Side-chain replacements in a minibinder against a bdelloid F-box domain-containing protein

The site on this F-box domain-containing protein from Bdelloidea poses a mixed chemical problem: a binder must satisfy the polar backbone of an exposed β-strand while accommodating the aromatic, aliphatic and charged side chains around it. All structures and outcomes described here are model predictions, not experimental results.

Target sequence: MENAFIQLFDLPDEILIIIFKKLNNVELLYSLMDVNKRLNQILHDPIFTDRLSLVKVTSNGLAYPLVDAVLDRFCLQIVPEIHNKIKWLSLESLSMERILLATDYPNLCGLGLYNMNEKTAMRFFRGNEFDFHFF

Starting binder sequence: MKKYTPIEMEIQDENGNIWNGDIPAVDGKIQPLTVISHTEDPDEDPVFELEDEDGNVYTFDPQ

The two are predicted to dock like this:
Amino acid sequence: MENAFIQLFDLPDEILIIIFKKLNNVELLYSLMDVNKRLNQILHDPIFTDRLSLVKVTSNGLAYPLVDAVLDRFCLQIVPEIHNKIKWLSLESLSMERILLATDYPNLCGLGLYNMNEKTAMRFFRGNEFDFHFF
Amino acid sequence: MKKYTPIEMEIQDENGNIWNGDIPAVDGKIQPLTVISHTEDPDEDPVFELEDEDGNVYTFDPQ
């Protein structure tokens, strides 16, 4: 009697999509983007790229930034690769400047800004650096 | 002439209150805005408003 092990990458693309839909998009993109060409083609599907939430929410509903290693890879590698596919972007006040400065977002139609106070809002809305990079 | 496209916006303040509204983008750029009203007193009617440089006011609805 021989047990067969099925490797994740032995599965058809449609089954991988079903599995990937069950994961958080940030964790999925962080872990699997740029691993190989097949995964990149799957991960460029709008299901995974339309909405990008670069924020952690506690059980109390408060928002805080992702850890620096995750933000680094998103700012330098992942966001520039998919920036034209992002339609809704959710950001936290301490990290939002960095994400908005990483690239332009030509197809953006929604923006979520979390953990905002008056000082951060004045900096973001009156901060001309964000305006220049949104174009 | 400038191209006007709305961006749907959700804002959570540091107390966790959520506000929804639209702001203009002109030629794909969000215009400079200033917070001119924000409710901090729970005894007052909820308010969150932004103003652009031309004096137009964008009122956000509490969630």

In the starting design, the initial lead, binder residues E8 to E14 pair with the target backbone between C109 and M116. Binder M9, I11, L33 and L50 gather around target F125. Each variant is made from the current lead and compared with it. All replacements are in the binder, and residues numbered above 63 always belong to the target.

With I11→V + D13→Q, the binder is expected to bind less tightly. In a shifted pose, the smaller V11 of the first strand keeps target M116 but exchanges F125 for L113 and F135, while Q13 hydrogen-bonds to the F134 backbone. Binder E10 loses Y114, and the new contacts apparently do not repay the losses.

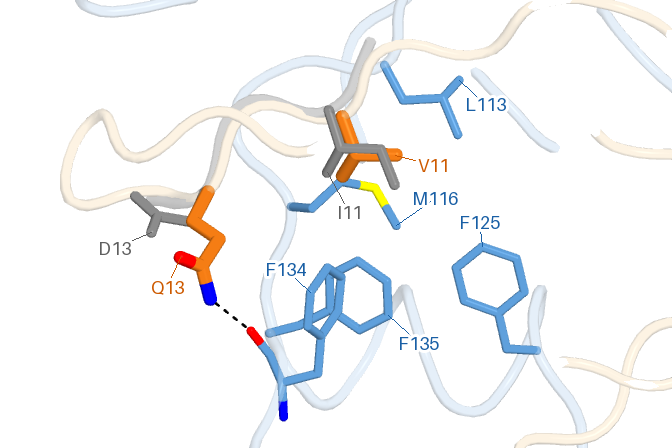
I11→V + D13→Q near target M116, F125 and F135, with old side chains gray, new ones orange and target residues blue. Here and below, any dashes link polar atoms that lie close in one sampled model; the text counts only contacts that most of the models share.

I11→A + P32→V makes predicted binding much weaker, and no reliable pose emerges. Alanine probably cannot fill the space I11 occupies against target M116 and F125, although replacing the loop proline, which grazes F125, may contribute.

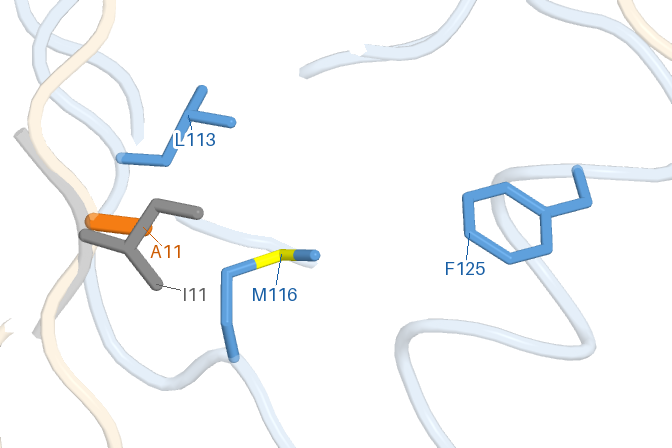
I11→A beside target L113, M116 and F125.

The E10→D + D13→N + D27→I variant is predicted to associate far less readily and cannot be placed with confidence. The shorter aspartate may miss the hydrogen bond from E10 to target Y114. Binder D13 and D27 have only marginal contacts to lose.

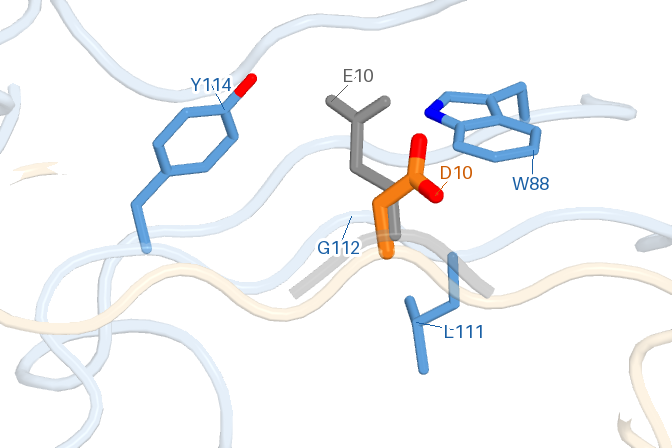
E10→D near target W88, L111 and Y114.

With D13→L + D27→T + Q31→F, the binder is expected to bind far less tightly, and its pose is uncertain. The original strand and loop residues hardly engage the target, so their contacts do not explain the decline.

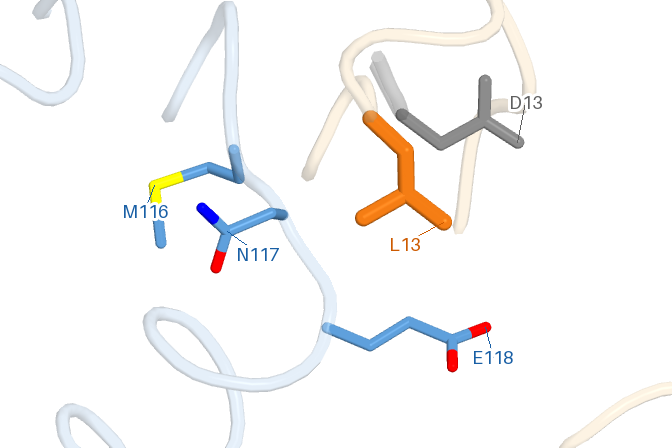
D13→L near target M116, N117 and E118.

M9→E + G28→A makes computed binding much weaker, leaving no dependable pose. M9 lies against target L111, L113 and F125, where burying a carboxylate would probably be costly. The effect of replacing the loop glycine near F135 cannot be separated.

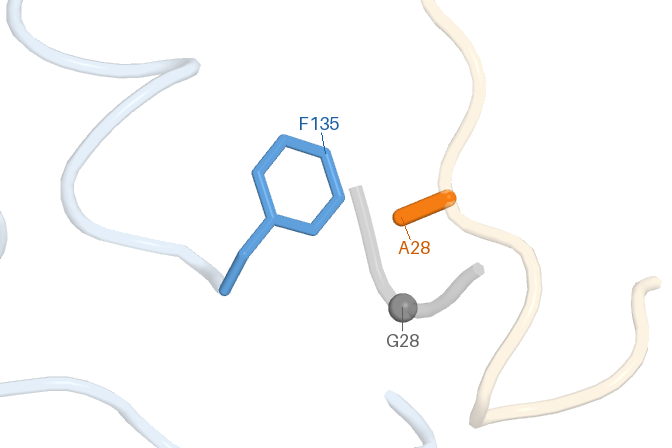
G28→A near target F135, with the variant laid onto the earlier pose.

The E40→V + V47→S + F48→L variant is predicted to associate more readily and becomes the current lead. Loop residue 40 no longer holds a negative charge near target E118, and binder K29 leaves F135 for a salt bridge with D131. Relieved repulsion is a plausible cause, but none of the new residues contacts the target steadily, and the fourth-strand replacements may act through the fold.

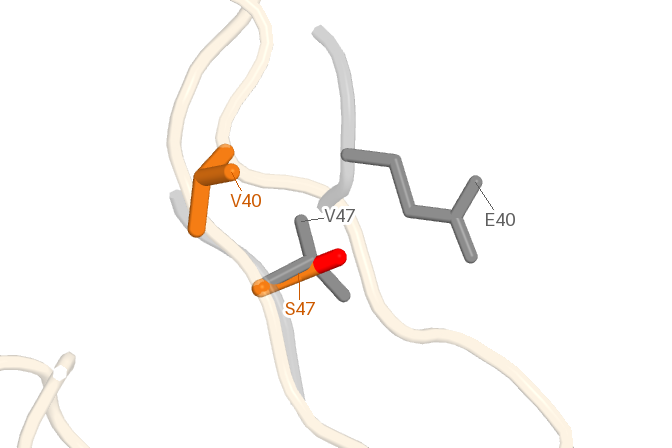
E40→V + V47→S, with the old binder laid onto the new pose.

With I18→V + L50→W, the binder is expected to bind far less tightly. Shortening residue 18 in the second strand removes its contact with target Y114, and the K29 salt bridge also disappears. W50 still meets F125 from the fourth strand, though its bulk may fit poorly.

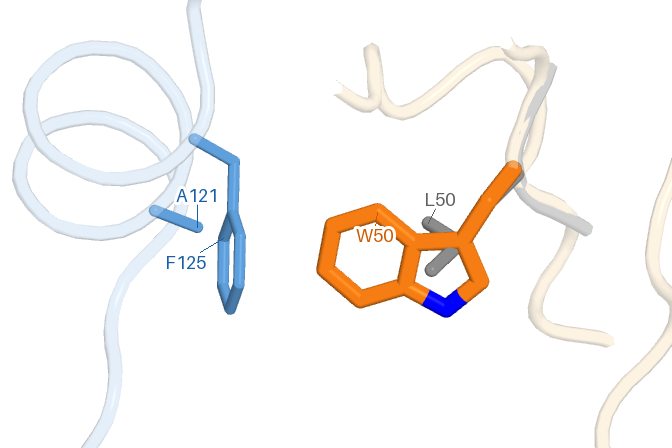
L50→W beside target A121 and F125.

E8→L + V40→A + S47→K leaves predicted binding about the same, and the lead is unchanged. Like glutamate, L8 rests on target W88 and pairs with C109 and L111 through its backbone, which may explain the tolerance. Positions 40 and 47 remain without stable contacts.

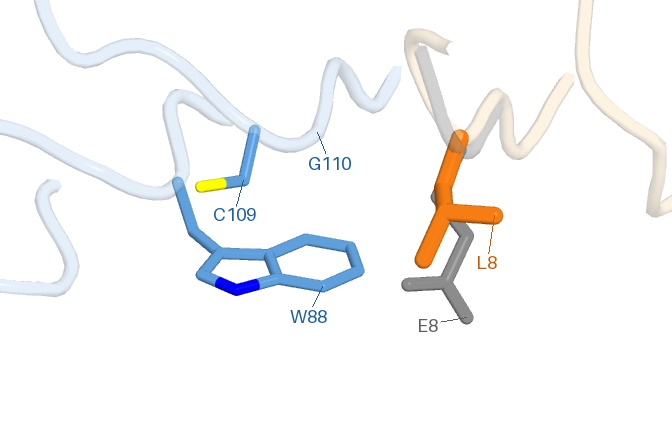
E8→L beside target W88, C109 and G110.

The E10→K + E14→D + K29→V variant is predicted to associate less readily. K10 keeps its backbone pairing but loses target Y114, and the uncharged V29 cannot form the salt bridge to D131. D14 preserves the contacts of E14, making it a less likely cause.

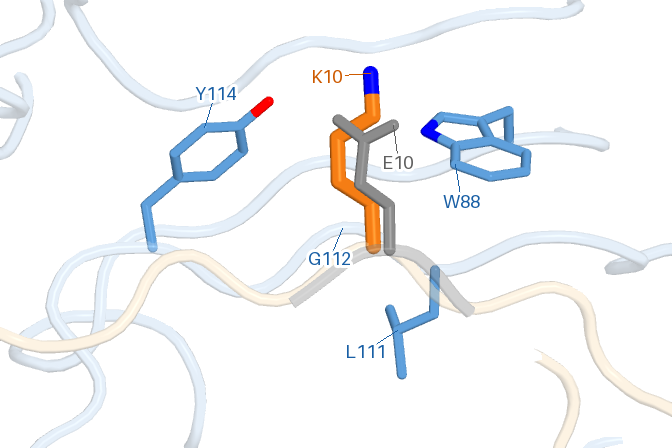
E10→K near target W88, L111 and Y114.

With E10→Q + Q12→E + L33→P, the binder is expected to bind far less tightly. The pose shifts, Q10 loses target Y114, and residue 12 loses its side-chain hydrogen bond to the N115 backbone. Proline, which lacks an amide hydrogen, trades the loop's backbone bond with F125 for one with R126. Any of these changes could contribute.

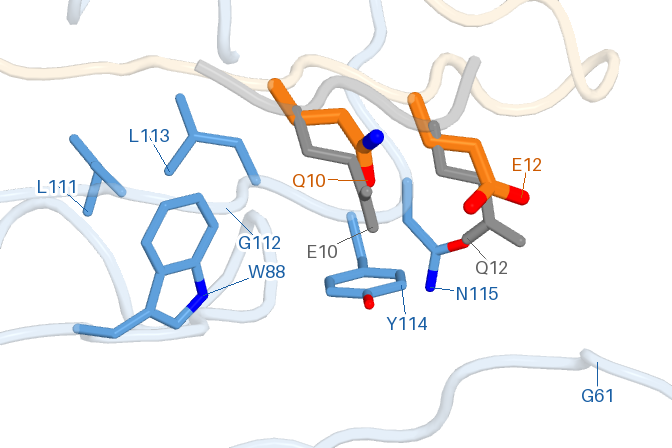
E10→Q + Q12→E near target L113, Y114 and N115.

Q12→Y + P24→L makes predicted binding stronger, and both replacements are carried forward. Y12 preserves the strand pairing and lies against target Y114, while L24 in the second strand has no lasting contact. The gain may come from a shifted pose that brings binder I7 onto L108 and pairs G28 with the Y105 backbone, even though E10 leaves Y114 for W88.

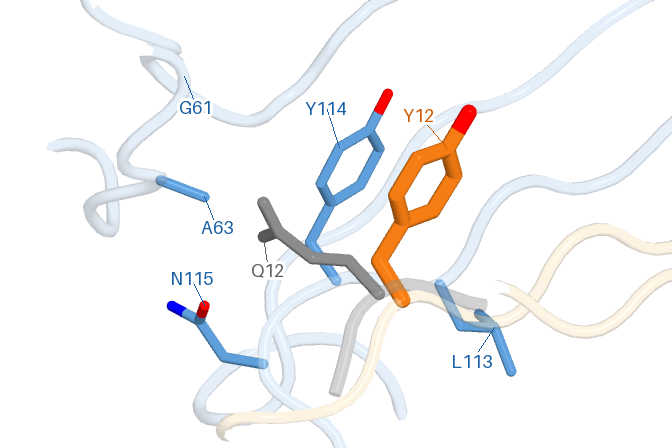
Q12→Y near target G61, A63, Y114 and N115.

The Y12→E + E44→D variant is predicted to associate more readily and becomes the current lead. E12 keeps the tyrosine's contacts, binder E10 regains its hydrogen bond and packing with target Y114, and L33 pairs with the R126 backbone. A slimmer residue 12 may let both glutamates reach Y114, although an indirect effect of loop residue D44 is possible. Glutamate at 12 is thus not unfavorable in every setting.

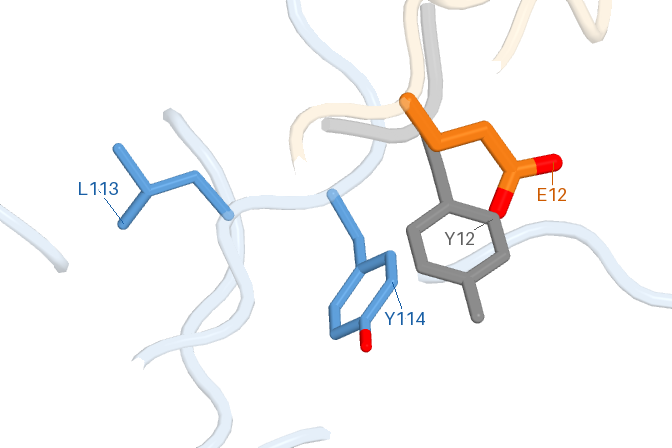
Y12→E beside target L113 and Y114.

With I7→H + G28→R, the binder is expected to bind less tightly. It adopts a different pose, in which H7 hydrogen-bonds to the target L108 backbone and R28 forms a salt bridge with D104. These polar contacts seem a poor exchange for isoleucine's packing along L108 to G110 and glycine's backbone bond to Y105.

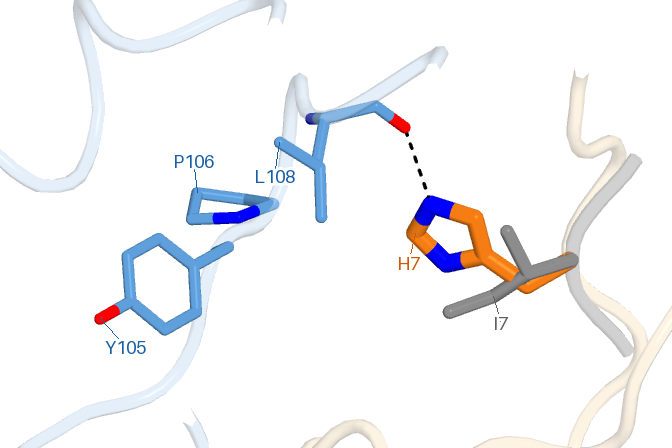
I7→H near target Y105, P106 and L108, with the old binder laid onto the new pose.

I7→F + I11→L + I36→R makes computed binding much weaker. F7 extends to target L111 and F134, L11 meets L113, and R36 finds no stable partner. However, the pose shifts, binder E12 loses its backbone pairing with N115, and D13 leaves M116 and F135. Altered bulk along the first strand may disturb its far end.

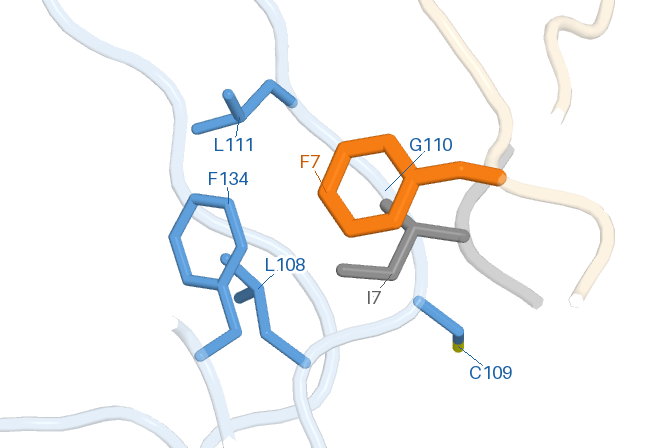
I7→F beside target L108, L111 and F134.

The E8→I + E10→Q variant is predicted to associate far less readily. Both positions keep their backbone bonds in a shifted pose, and I8 gains target W88, but Q10 again loses Y114. The earlier tolerance of leucine at position 8 points to residue 10, whose carboxylate may accept the tyrosine's hydrogen bond better than an amide does.

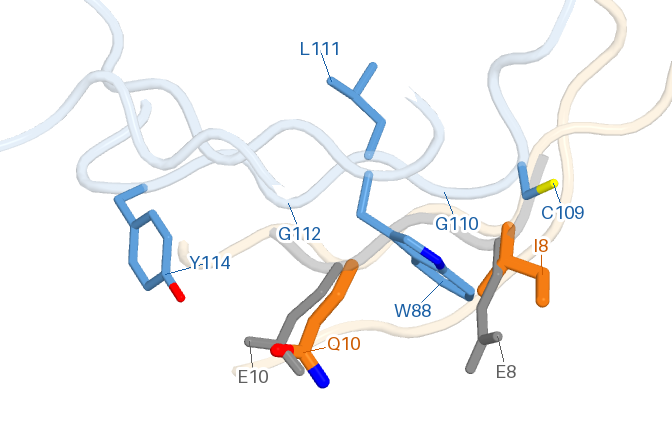
E8→I + E10→Q near target W88, L111 and Y114.

With M9→V + V35→D, the binder is expected to bind less tightly. V9 touches target L111 instead of L113. In the third strand, D35 gains a salt bridge to R126 but gives up valine's backbone bond to that residue and its packing against F125, D131 and F132. This largely aromatic patch probably suits a nonpolar side chain better.

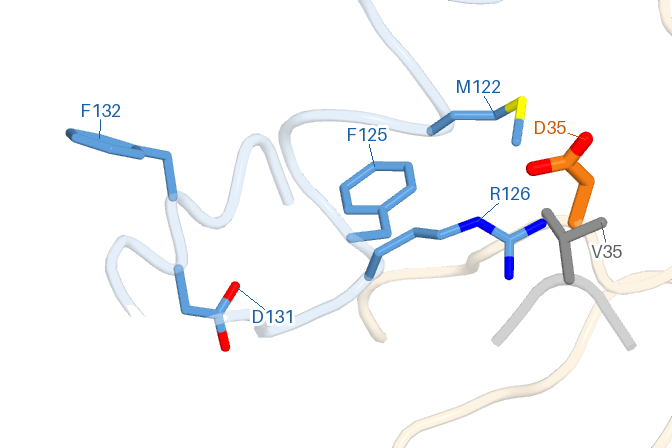
V35→D among target F125, R126, D131 and F132.

E8→F + L33→D + L50→A makes predicted binding much weaker. F8 reaches target W88, but neither the charged D33 nor the small A50 maintains the leucines' contact with F125, and binder E10 loses Y114. Binder M9 and I11 move onto F125 as the pose shifts, apparently without compensating.

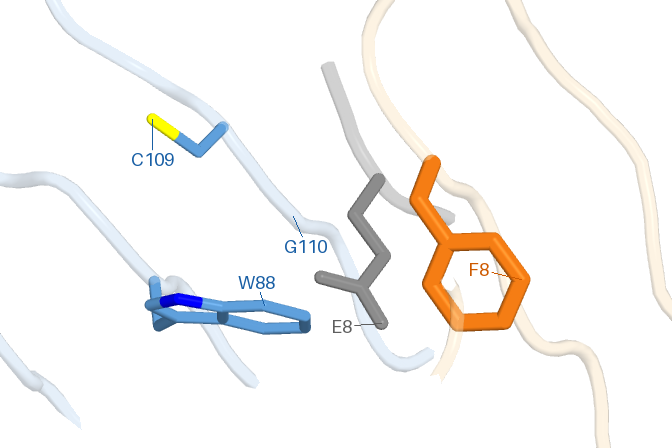
E8→F beside target W88, C109 and G110.

The best design carries Q12→E + P24→L + E40→V + E44→D + V47→S + F48→L. Its interface is modelled with confidence, and it is predicted to bind far more strongly than the starting design.

Final binder sequence: MKKYTPIEMEIEDENGNIWNGDILAVDGKIQPLTVISHTVDPDDDPSLELEDEDGNVYTFDPQ

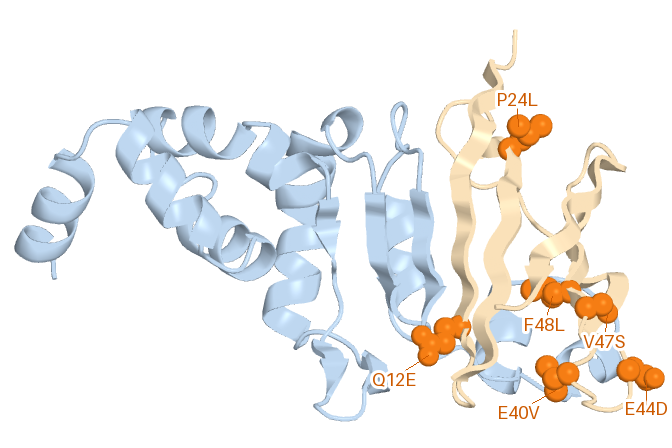
The final complex, with the target pale blue, the binder pale orange and side chains that differ from the start as orange spheres.

The predictions favor a binder whose positions 8, 10, 12 and 14 pair with the target backbone from C109 to M116. Glutamates at 10 and 12 suit target Y114, whereas position 8 also tolerates leucine. Medium-sized nonpolar side chains are favored around this strand: binder I7 against L108, M9 against L113, I30 against L111, and L33, V35 and L50 around F125, with I11 retained nearby. Backbone bonds from binder G28 to Y105, and from L33 and V35 to R126, extend the interface, as do H38 and V40 against F134 and a salt bridge from E53 to R126.

Because the replacements come in groups, individual preferences remain inferences. The predictions argue against acidic residues at binder positions 9, 33 and 35, and possibly 40, against replacing E10 or shrinking I11, and against aromatic rings at 7 or 50. New contacts appear to help little when they displace the strand pairing or the leucines and valine that cover target F125.